# Substitutions in a minibinder against a bacterial CAP domain-containing protein

The starting design was a 78-residue minibinder, with a strand and two helices resting on a bacterial CAP domain-containing protein. Every structure and binding outcome described here was computed, not measured.

Target sequence: MYNRGYFAAAIGVFFLYFALSPVHAQTPAKPSMWYLTDLEKEVVRELNRVRRDPQGYATHLKALKKLYDGNMVYYPGEATLMTNEGVEAVDECIQFLENAQPIDTLGPSEGMSKAARDHMKEQSRSGKTGHTGDDGSSPFDRIERYGQWERTAGENIDYGSNDARRIVISLLVDDGVPSRGHRENIFNPEFRKVGVACGTHKQYRYMCVMTLAGGFSAKKNAVHTRGENPADGNATDDK

Starting binder sequence: MDDFPLLRPHFSTFYAKDDNPEDAKKKFILDLLEQILQNIKNGIKNYKKTKDPKVKKYLLAFIEKQAKEFLFTLKFLK

Predicted complex (target, then binder):
Amino acid sequence: MYNRGYFAAAIGVFFLYFALSPVHAQTPAKPSMWYLTDLEKEVVRELNRVRRDPQGYATHLKALKKLYDGNMVYYPGEATLMTNEGVEAVDECIQFLENAQPIDTLGPSEGMSKAARDHMKEQSRSGKTGHTGDDGSSPFDRIERYGQWERTAGENIDYGSNDARRIVISLLVDDGVPSRGHRENIFNPEFRKVGVACGTHKQYRYMCVMTLAGGFSAKKNAVHTRGENPADGNATDDK
Amino acid sequence: MDDFPLLRPHFSTFYAKDDNPEDAKKKFILDLLEQILQNIKNGIKNYKKTKDPKVKKYLLAFIEKQAKEFLFTLKFLK
Repeated sequence: MYNRGYFAAAIGVFFLYFALSPVHAQTPAKPSMWYLTDLEKEVVRELNRVRRDPQGYATHLKALKKLYDGNMVYYPGEATLMTNEGVEAVDECIQFLENAQPIDTLGPSEGMSKAARDHMKEQSRSGKTGHTGDDGSSPFDRIERYGQWERTAGENIDYGSNDARRIVISLLVDDGVPSRGHRENIFNPEFRKVGVACGTHKQYRYMCVMTLAGGFSAKKNAVHTRGENPADGNATDDK
Repeated sequence: MDDFPLLRPHFSTFYAKDDNPEDAKKKFILDLLEQILQNIKNGIKNYKKTKDPKVKKYLLAFIEKQAKEFLFTLKFLK
């Protein structure tokens, strides 16, 4: 892959990216993420931000450190978070990011996002956690409802945050998880497709499901009518 | 703001296509059970560190919910 600068900048950004150097007279491409809420779009963008520039992303974690006191994290206006490792997990993640190589972006997928949404909506109502659906389905079973994943597949789930940066930082720091499995999924270069569904959670207030795959081919004729867009009860509208 | 610190459970998984499907499903369930045990271990560790009775009560509830998730997940090893 080459021309990385074109790659990230060309996709569907309209005035939703107004914060920095917002304006050259853009003609927005039709957003490839029309089936996602604003928060879900931001999660895709944030995942790709850290994949494309891990060293630059470390700056956000350095700022986070000053919110720590022992094993507690104090976000203004939010619940205090208990951590298992304290600021040491943040320092270890900073070291990882400063030594990480950039990798290619993840492309969003409507089918994989529907799979994530099935699981998110179920847990939103039940207050359960984990990867197993009430019917015993795995993340891979759920992806296969809407198509075929290729080479590899995975799933990360965050509980407690409705902010894309907080969600991604939480998965990168991966406090209390010796394997750092969420971080490893985010930086796995074999993943090229992502589905996202975020919503409320009965126990943790918010949740976000991210499905990942090396590739994805949607089912023909049985795939998704335009009437299945997120305007219905199938999508979180909490955004 | 919120009166209690929140401890979050952690869940990630990875699966390669080349695995035998039946073996891969069993591996997925076993890996998930290990993640739930790690959540329980984290809850117990934090329980030992805190002296606040309200936080202790919250952590026992957290551990109990993870134990229920463990038993639920275990049912899918056929």

Below, residues numbered up to 78 are the binder's, and higher numbers are the target's. The binder's strand paired with a target strand through backbone hydrogen bonds from F11, T13 and Y15 to I157, E155 and A153. The preceding loop lay along target M82 and Y159. The first helix reached target H131, F140 and N84, while the second covered the loop around T129 and T132. Each step altered the parent sequence, meaning the best design so far.

## 1. T13I and L32E

The interaction made by the T13I and L32E variant was predicted to gain strength over the starting design. On the strand, I13 kept threonine's backbone bonds and its contact with target H131, but its greasier side chain packed against F140 instead of E155. On the first helix, L32 had simply leaned on H131, whereas E32 also reached G130 and hydrogen-bonded to T132 and the backbone of H131. A carboxylate plausibly suited this loop's exposed polar groups, although either substitution could have supplied the gain. Both entered the parent sequence.

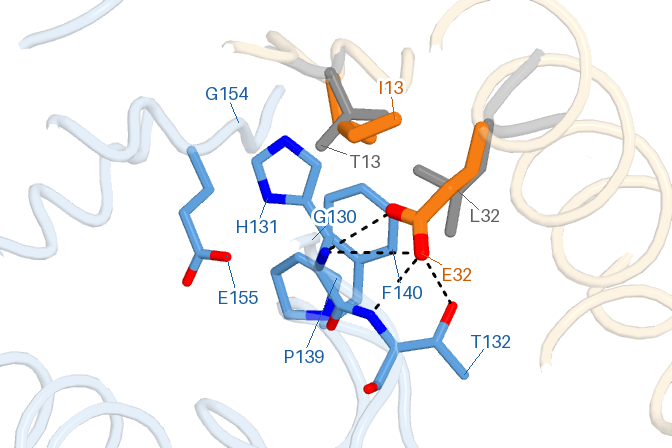
T13I and L32E near target H131, T132 and F140, with old side chains gray, new ones orange and target residues blue. Only one of the repeated predictions is pictured each time, with dashes for its possible hydrogen bonds; the discussion ignores those that don't recur across predictions.

## 2. I13T and T73D

With I13T and T73D, the modelled binder held the target just as firmly. The restored threonine still touched target H131 and F140. On the second helix, D73 hydrogen-bonded to T132, which T73 had only grazed, while E32 lost its bonds to that residue. Either isoleucine mattered little or D73 offset its removal. The parent sequence stayed.

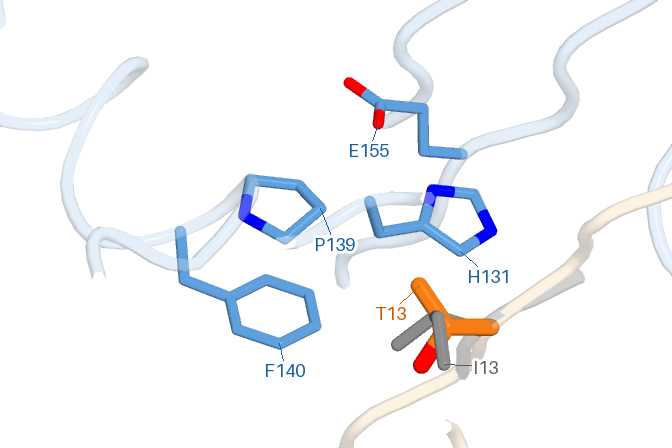
I13T beside target H131, F140 and E155.

## 3. Y15M, A16E and Q35N

Given Y15M, A16E and Q35N, the binder was expected to bind the target more readily. M15 preserved tyrosine's packing on target F140 and its backbone pairing with A153. E16, like alanine, only brushed W149, R151 and T152, and N35 came lightly against H131. Elsewhere, binder Q38 gained a bond to the G176 backbone, and T73 replaced E32 as a partner of T132. The substituted residues' contacts did not explain the improvement. All three joined the parent sequence.

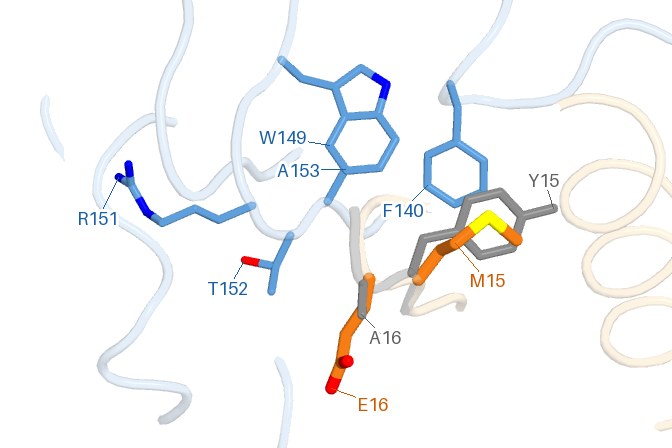
Y15M and A16E near target F140, W149 and R151.

## 4. L7I, N46Q and T73D

The binder with L7I, N46Q and T73D matched the parent sequence in predicted binding. I7 rested on target M82 as leucine had. The longer Q46 kept its bond to N84 and also reached the T83 backbone, while D73 preserved threonine's bond to T132. Existing roles were largely conserved, and the substitutions were set aside.

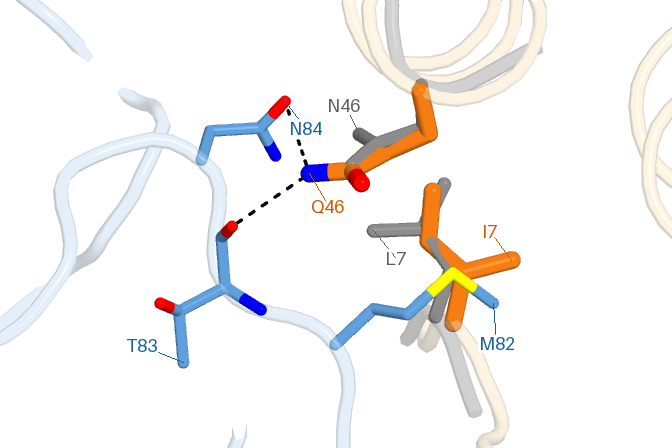
N46Q and L7I beside target M82, T83 and N84.

## 5. P9I and E69K

Once P9I and E69K were included, binding was expected to decrease. I9 retained proline's contacts with target T129, Y159 and Y204, but neighboring H10 let go of D175 and V177 and turned to D158 and S170. On the second helix, K69 bonded to the target backbone but lacked glutamate's packing on K128 and T129. The rearranged loop or the lost packing might have been responsible, and neither substitution was kept.

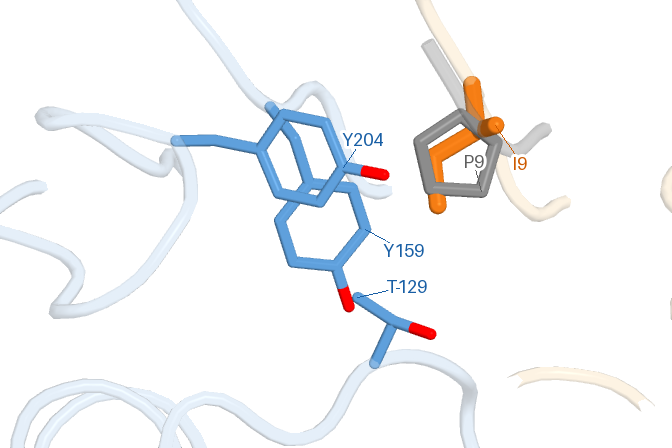
P9I among target T129, Y159 and Y204.

## 6. I13S, F14M and M15I

Introducing I13S, F14M and M15I along the strand gave looser predicted binding. The small S13 no longer reached target F140, and M14 only skimmed T152 and F191, where the phenylalanine ring had packed. I15 kept F140 and added W149. Backbone pairing survived, so thinner side-chain packing was a possible cause. The parent sequence was retained.

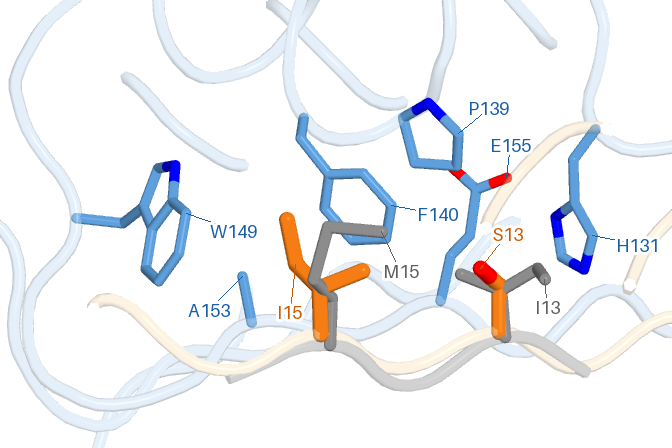
I13S and M15I near target H131, F140 and W149.

## 7. I13N, K17M and F72R

The interaction made by the I13N, K17M and F72R variant lost strength in the prediction. N13 kept isoleucine's partners but set a polar amide against target F140. Just past the strand, M17 lacked lysine's bond to the W149 backbone. On the second helix, R72 exchanged aromatic packing for backbone bonds and a salt bridge to D134, while bringing its positive charge near K128. Any of these costs could have contributed, and the variant was dropped.

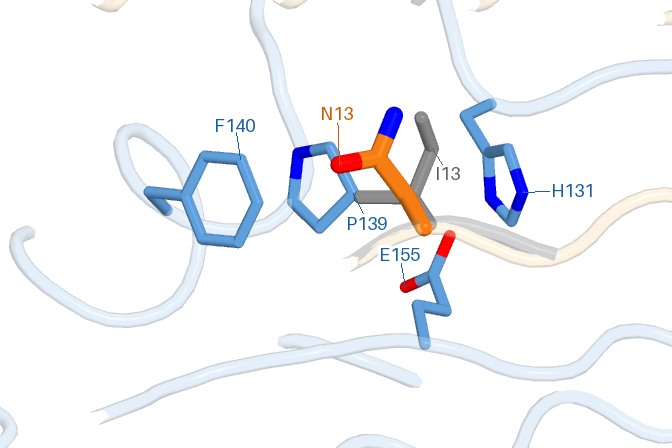
I13N beside target H131, P139 and F140.

## 8. D2G, M15T and E16D

With D2G, M15T and E16D, the binder was computed to hold the target as firmly as before. T15 maintained the contact with target F140 and the pairing with A153, and also touched W149. G2 and D16 lay at the fringe of the interface. Position 15 apparently did not need a long side chain, but the parent sequence stood.

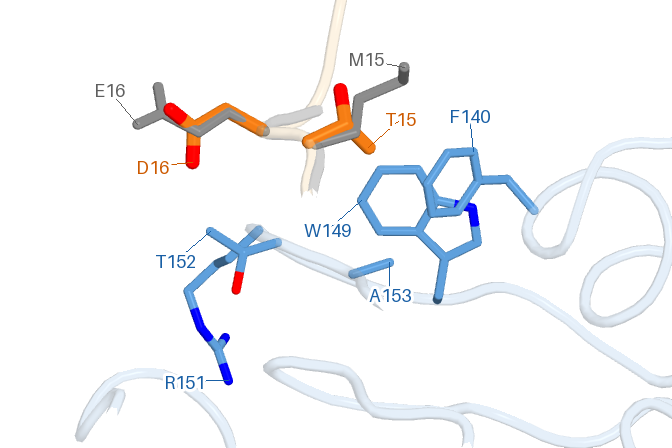
M15T and E16D near target F140, W149 and R151.

## 9. I13Q, N46D and E69N

Carrying I13Q, N46D and E69N, the binder was predicted to bind as before. Q13 packed on target P139 instead of F140, showing that a polar residue could be accommodated here. D46 preserved the bond to N84. N69 lost glutamate's packing but still bonded to the T129 backbone, so that packing seemed dispensable. None was carried forward.

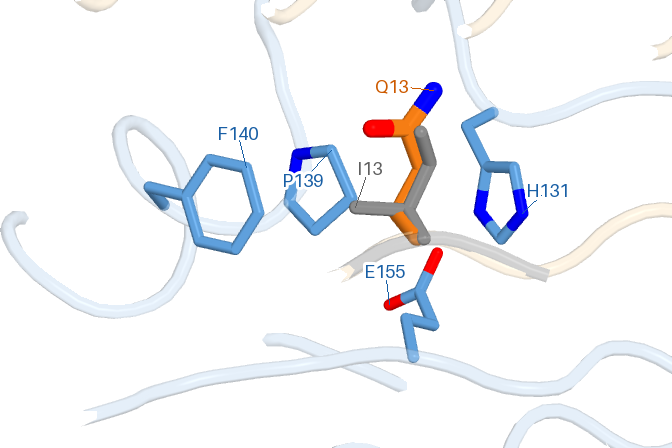
I13Q beside target H131, P139 and F140.

## 10. D3E, F11G and F14S

The binder with D3E, F11G and F14S was level with the parent sequence in modelled affinity. G11 gave up the ring's packing on target T129, G130, H131 and Y159, along with the pairing to I157, but kept backbone bonds to H131 and H182. S14 made only glancing contact, and E3 stayed clear of the target. New backbone bonds from binder S12 and M15 may have compensated, though the contacts did not fully explain such tolerance. The parent sequence remained.

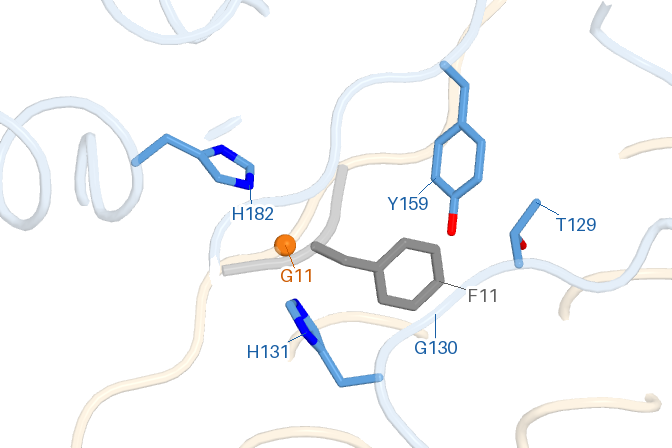
F11G near target T129, H131, Y159 and H182.

## 11. F11I and F14M

Once F11I and F14M were considered, binding was expected to fall. I11 lost the ring's packing and the backbone bonds to target I157 and H182, keeping only the one to H131. M14 again failed to settle on T152 and F191. Because glycine and serine had been tolerated here, losing the rings was an insufficient explanation; these bulkier replacements may have seated the strand poorly. Both were discarded.

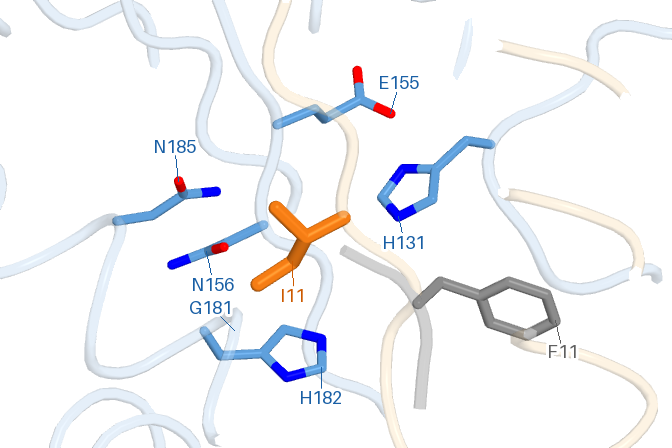
F11I near target H131, E155 and H182, with the old binder laid onto the new pose.

## 12. P9Y and F76Y

Introducing P9Y and F76Y led to weaker computed binding. Y9 hydrogen-bonded to target T129 but lost Y204, while binder R8 and H10 lost their bonds to the Y159 and D175 backbones. On the second helix, Y76 kept D135 and G136 but left T132. A large ring at position 9 may have displaced the loop, although F76Y could have shared the cost. The parent sequence was kept.

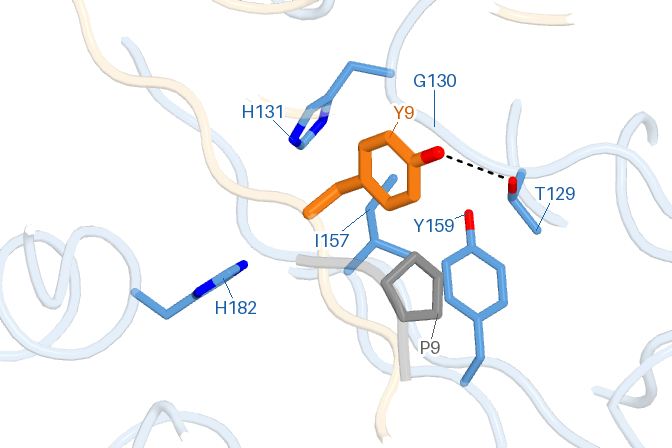
P9Y near target T129 and Y159, with the old binder laid onto the new pose.

## 13. K45R, E69R and F72D

The interaction made by the K45R, E69R and F72D variant kept its predicted strength. R45 lost lysine's bond to the target N84 backbone, and D72 abandoned the packing on T132, G133 and D134. R69 bonded to the backbone of T129 and T132 despite lying near the positive K128. Charge reversal alone therefore seemed unlikely to explain step 5. The variant was not adopted.

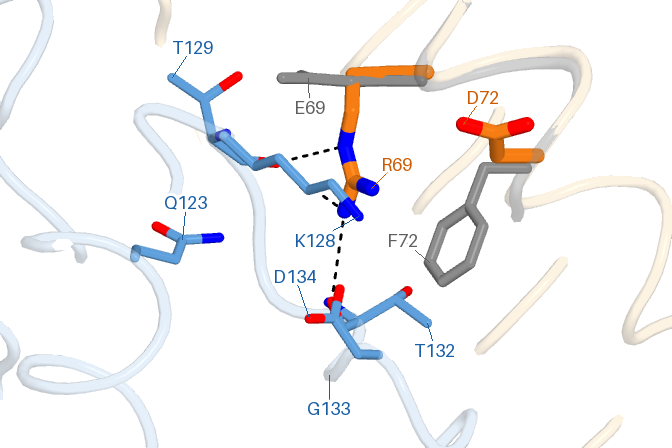
E69R and F72D near target K128, T129, T132 and D134.

## 14. F4Q, P9L and K45L

With F4Q, P9L and K45L, the modelled grip on the target was unchanged. L9 preserved proline's packing and added backbone pairing with target Y159. This may have offset H10's loss of D175 and V177, which had also accompanied isoleucine and tyrosine at position 9. Q4 merely grazed the target, and L45 lost the bond to N84. The parent sequence stayed.

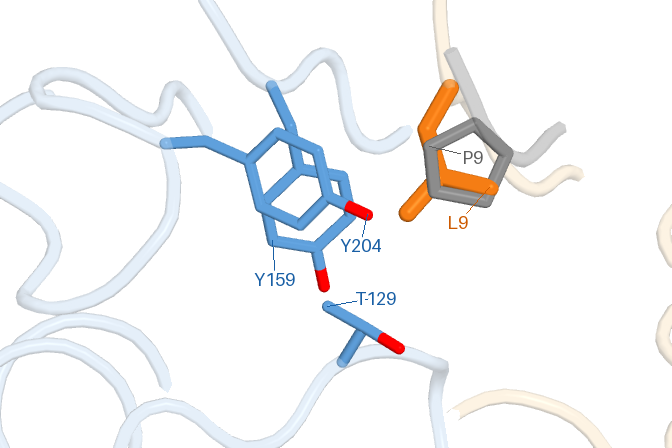
P9L among target T129, Y159 and Y204.

## 15. L6P and E32Q

Bearing L6P and E32Q, the binder was expected to bind less readily. Proline has no backbone NH to donate, and P6 lost leucine's pairing with target M82. The neutral Q32 still touched H131 but lost the bond to its backbone and the contact with G130. Either loss offered a plausible explanation, and both substitutions were rejected.

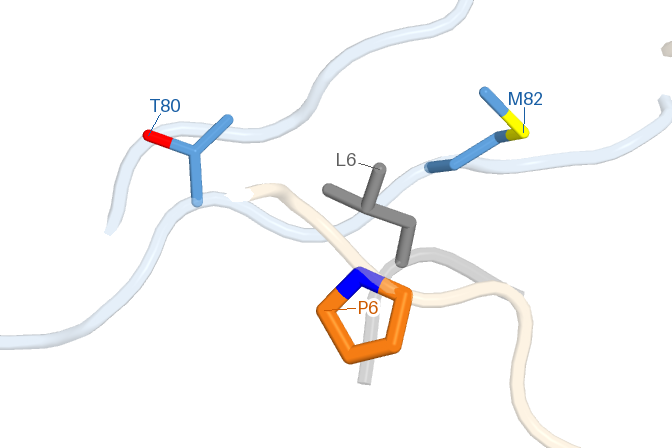
L6P beside target T80 and M82.

## 16. D3E, I13V and K65F

The binder with D3E, I13V and K65F was predicted to match the parent sequence. V13, branched like isoleucine, still packed on target H131 and F140. On the second helix, F65 traded lysine's bond to the G127 backbone for packing on K128 and kept Q203. E3 remained peripheral. Nothing was carried forward.

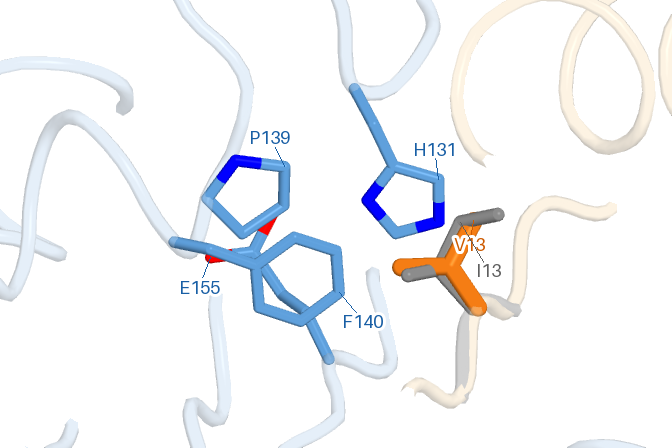
I13V beside target H131, F140 and E155.

## 17. L6K and I13V

Once L6K and I13V were included, binding was expected to stay level. V13 behaved as in step 16. Unlike proline, K6 maintained backbone pairing with target M82, and it also paired with T80. This suggested that position 6 worked mainly through its backbone. The parent sequence was retained.

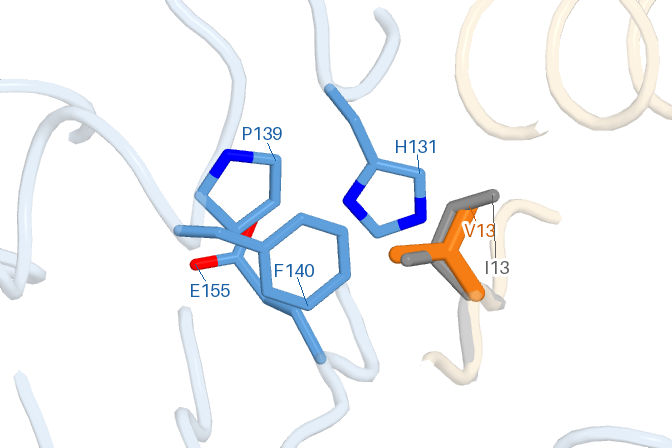
I13V near target H131, P139 and F140.

## 18. L59I and F62A

Introducing L59I and F62A left predicted binding steady. On the second helix, I59 covered target M82 as leucine had, and A62 gave up only a faint contact with Y204. Little at the interface depended on these differences, and the parent sequence stayed.

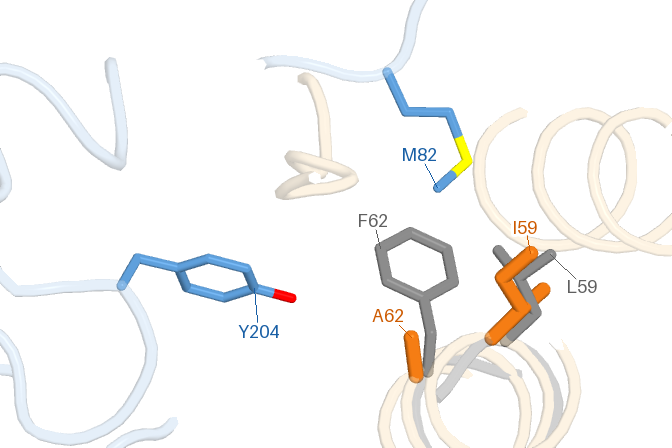
L59I and F62A near target M82 and Y204.

## What the predictions favored

The best design came from step 3 and carried T13I, Y15M, A16E, L32E and Q35N. Its interface was modelled with confidence, and it was predicted to bind far better than the starting design.

Final binder sequence: MDDFPLLRPHFSIFMEKDDNPEDAKKKFILDELENILQNIKNGIKNYKKTKDPKVKKYLLAFIEKQAKEFLFTLKFLK

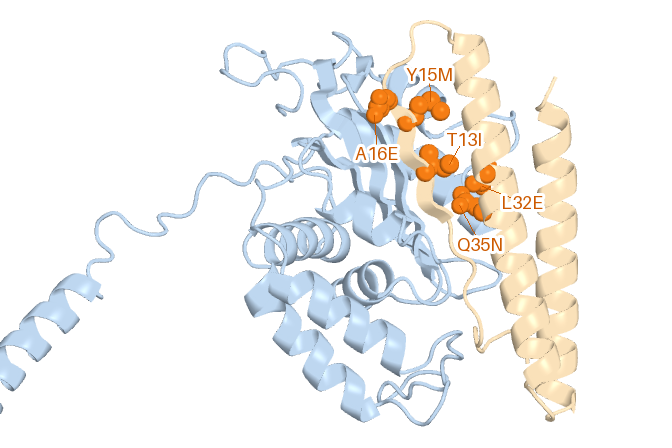
The final complex, with the target pale blue, the binder pale orange and side chains that differ from the start as orange spheres.

The predictions favored a binder strand paired along target A153, E155 and I157, with a loop backbone at position 6 free to bond to M82. Near target H131 and F140, position 13 accepted isoleucine, valine, threonine or glutamine, and position 15 accepted methionine or threonine. Glutamate at 32, bonding to the H131 backbone, was the favored choice, though it was never tested alone. Proline or leucine suited position 9 against Y159, and leucine or isoleucine at 7 and 59 covered M82. Positions 45, 65 and 69 allowed varied chemistry.

The predictions argued for caution with proline at 6, isoleucine or tyrosine at 9, isoleucine at 11 or 15, serine or asparagine at 13, methionine at 14, glutamine at 32 and arginine at 72. Each appeared only in combinations modelled as weaker, so none could be blamed individually.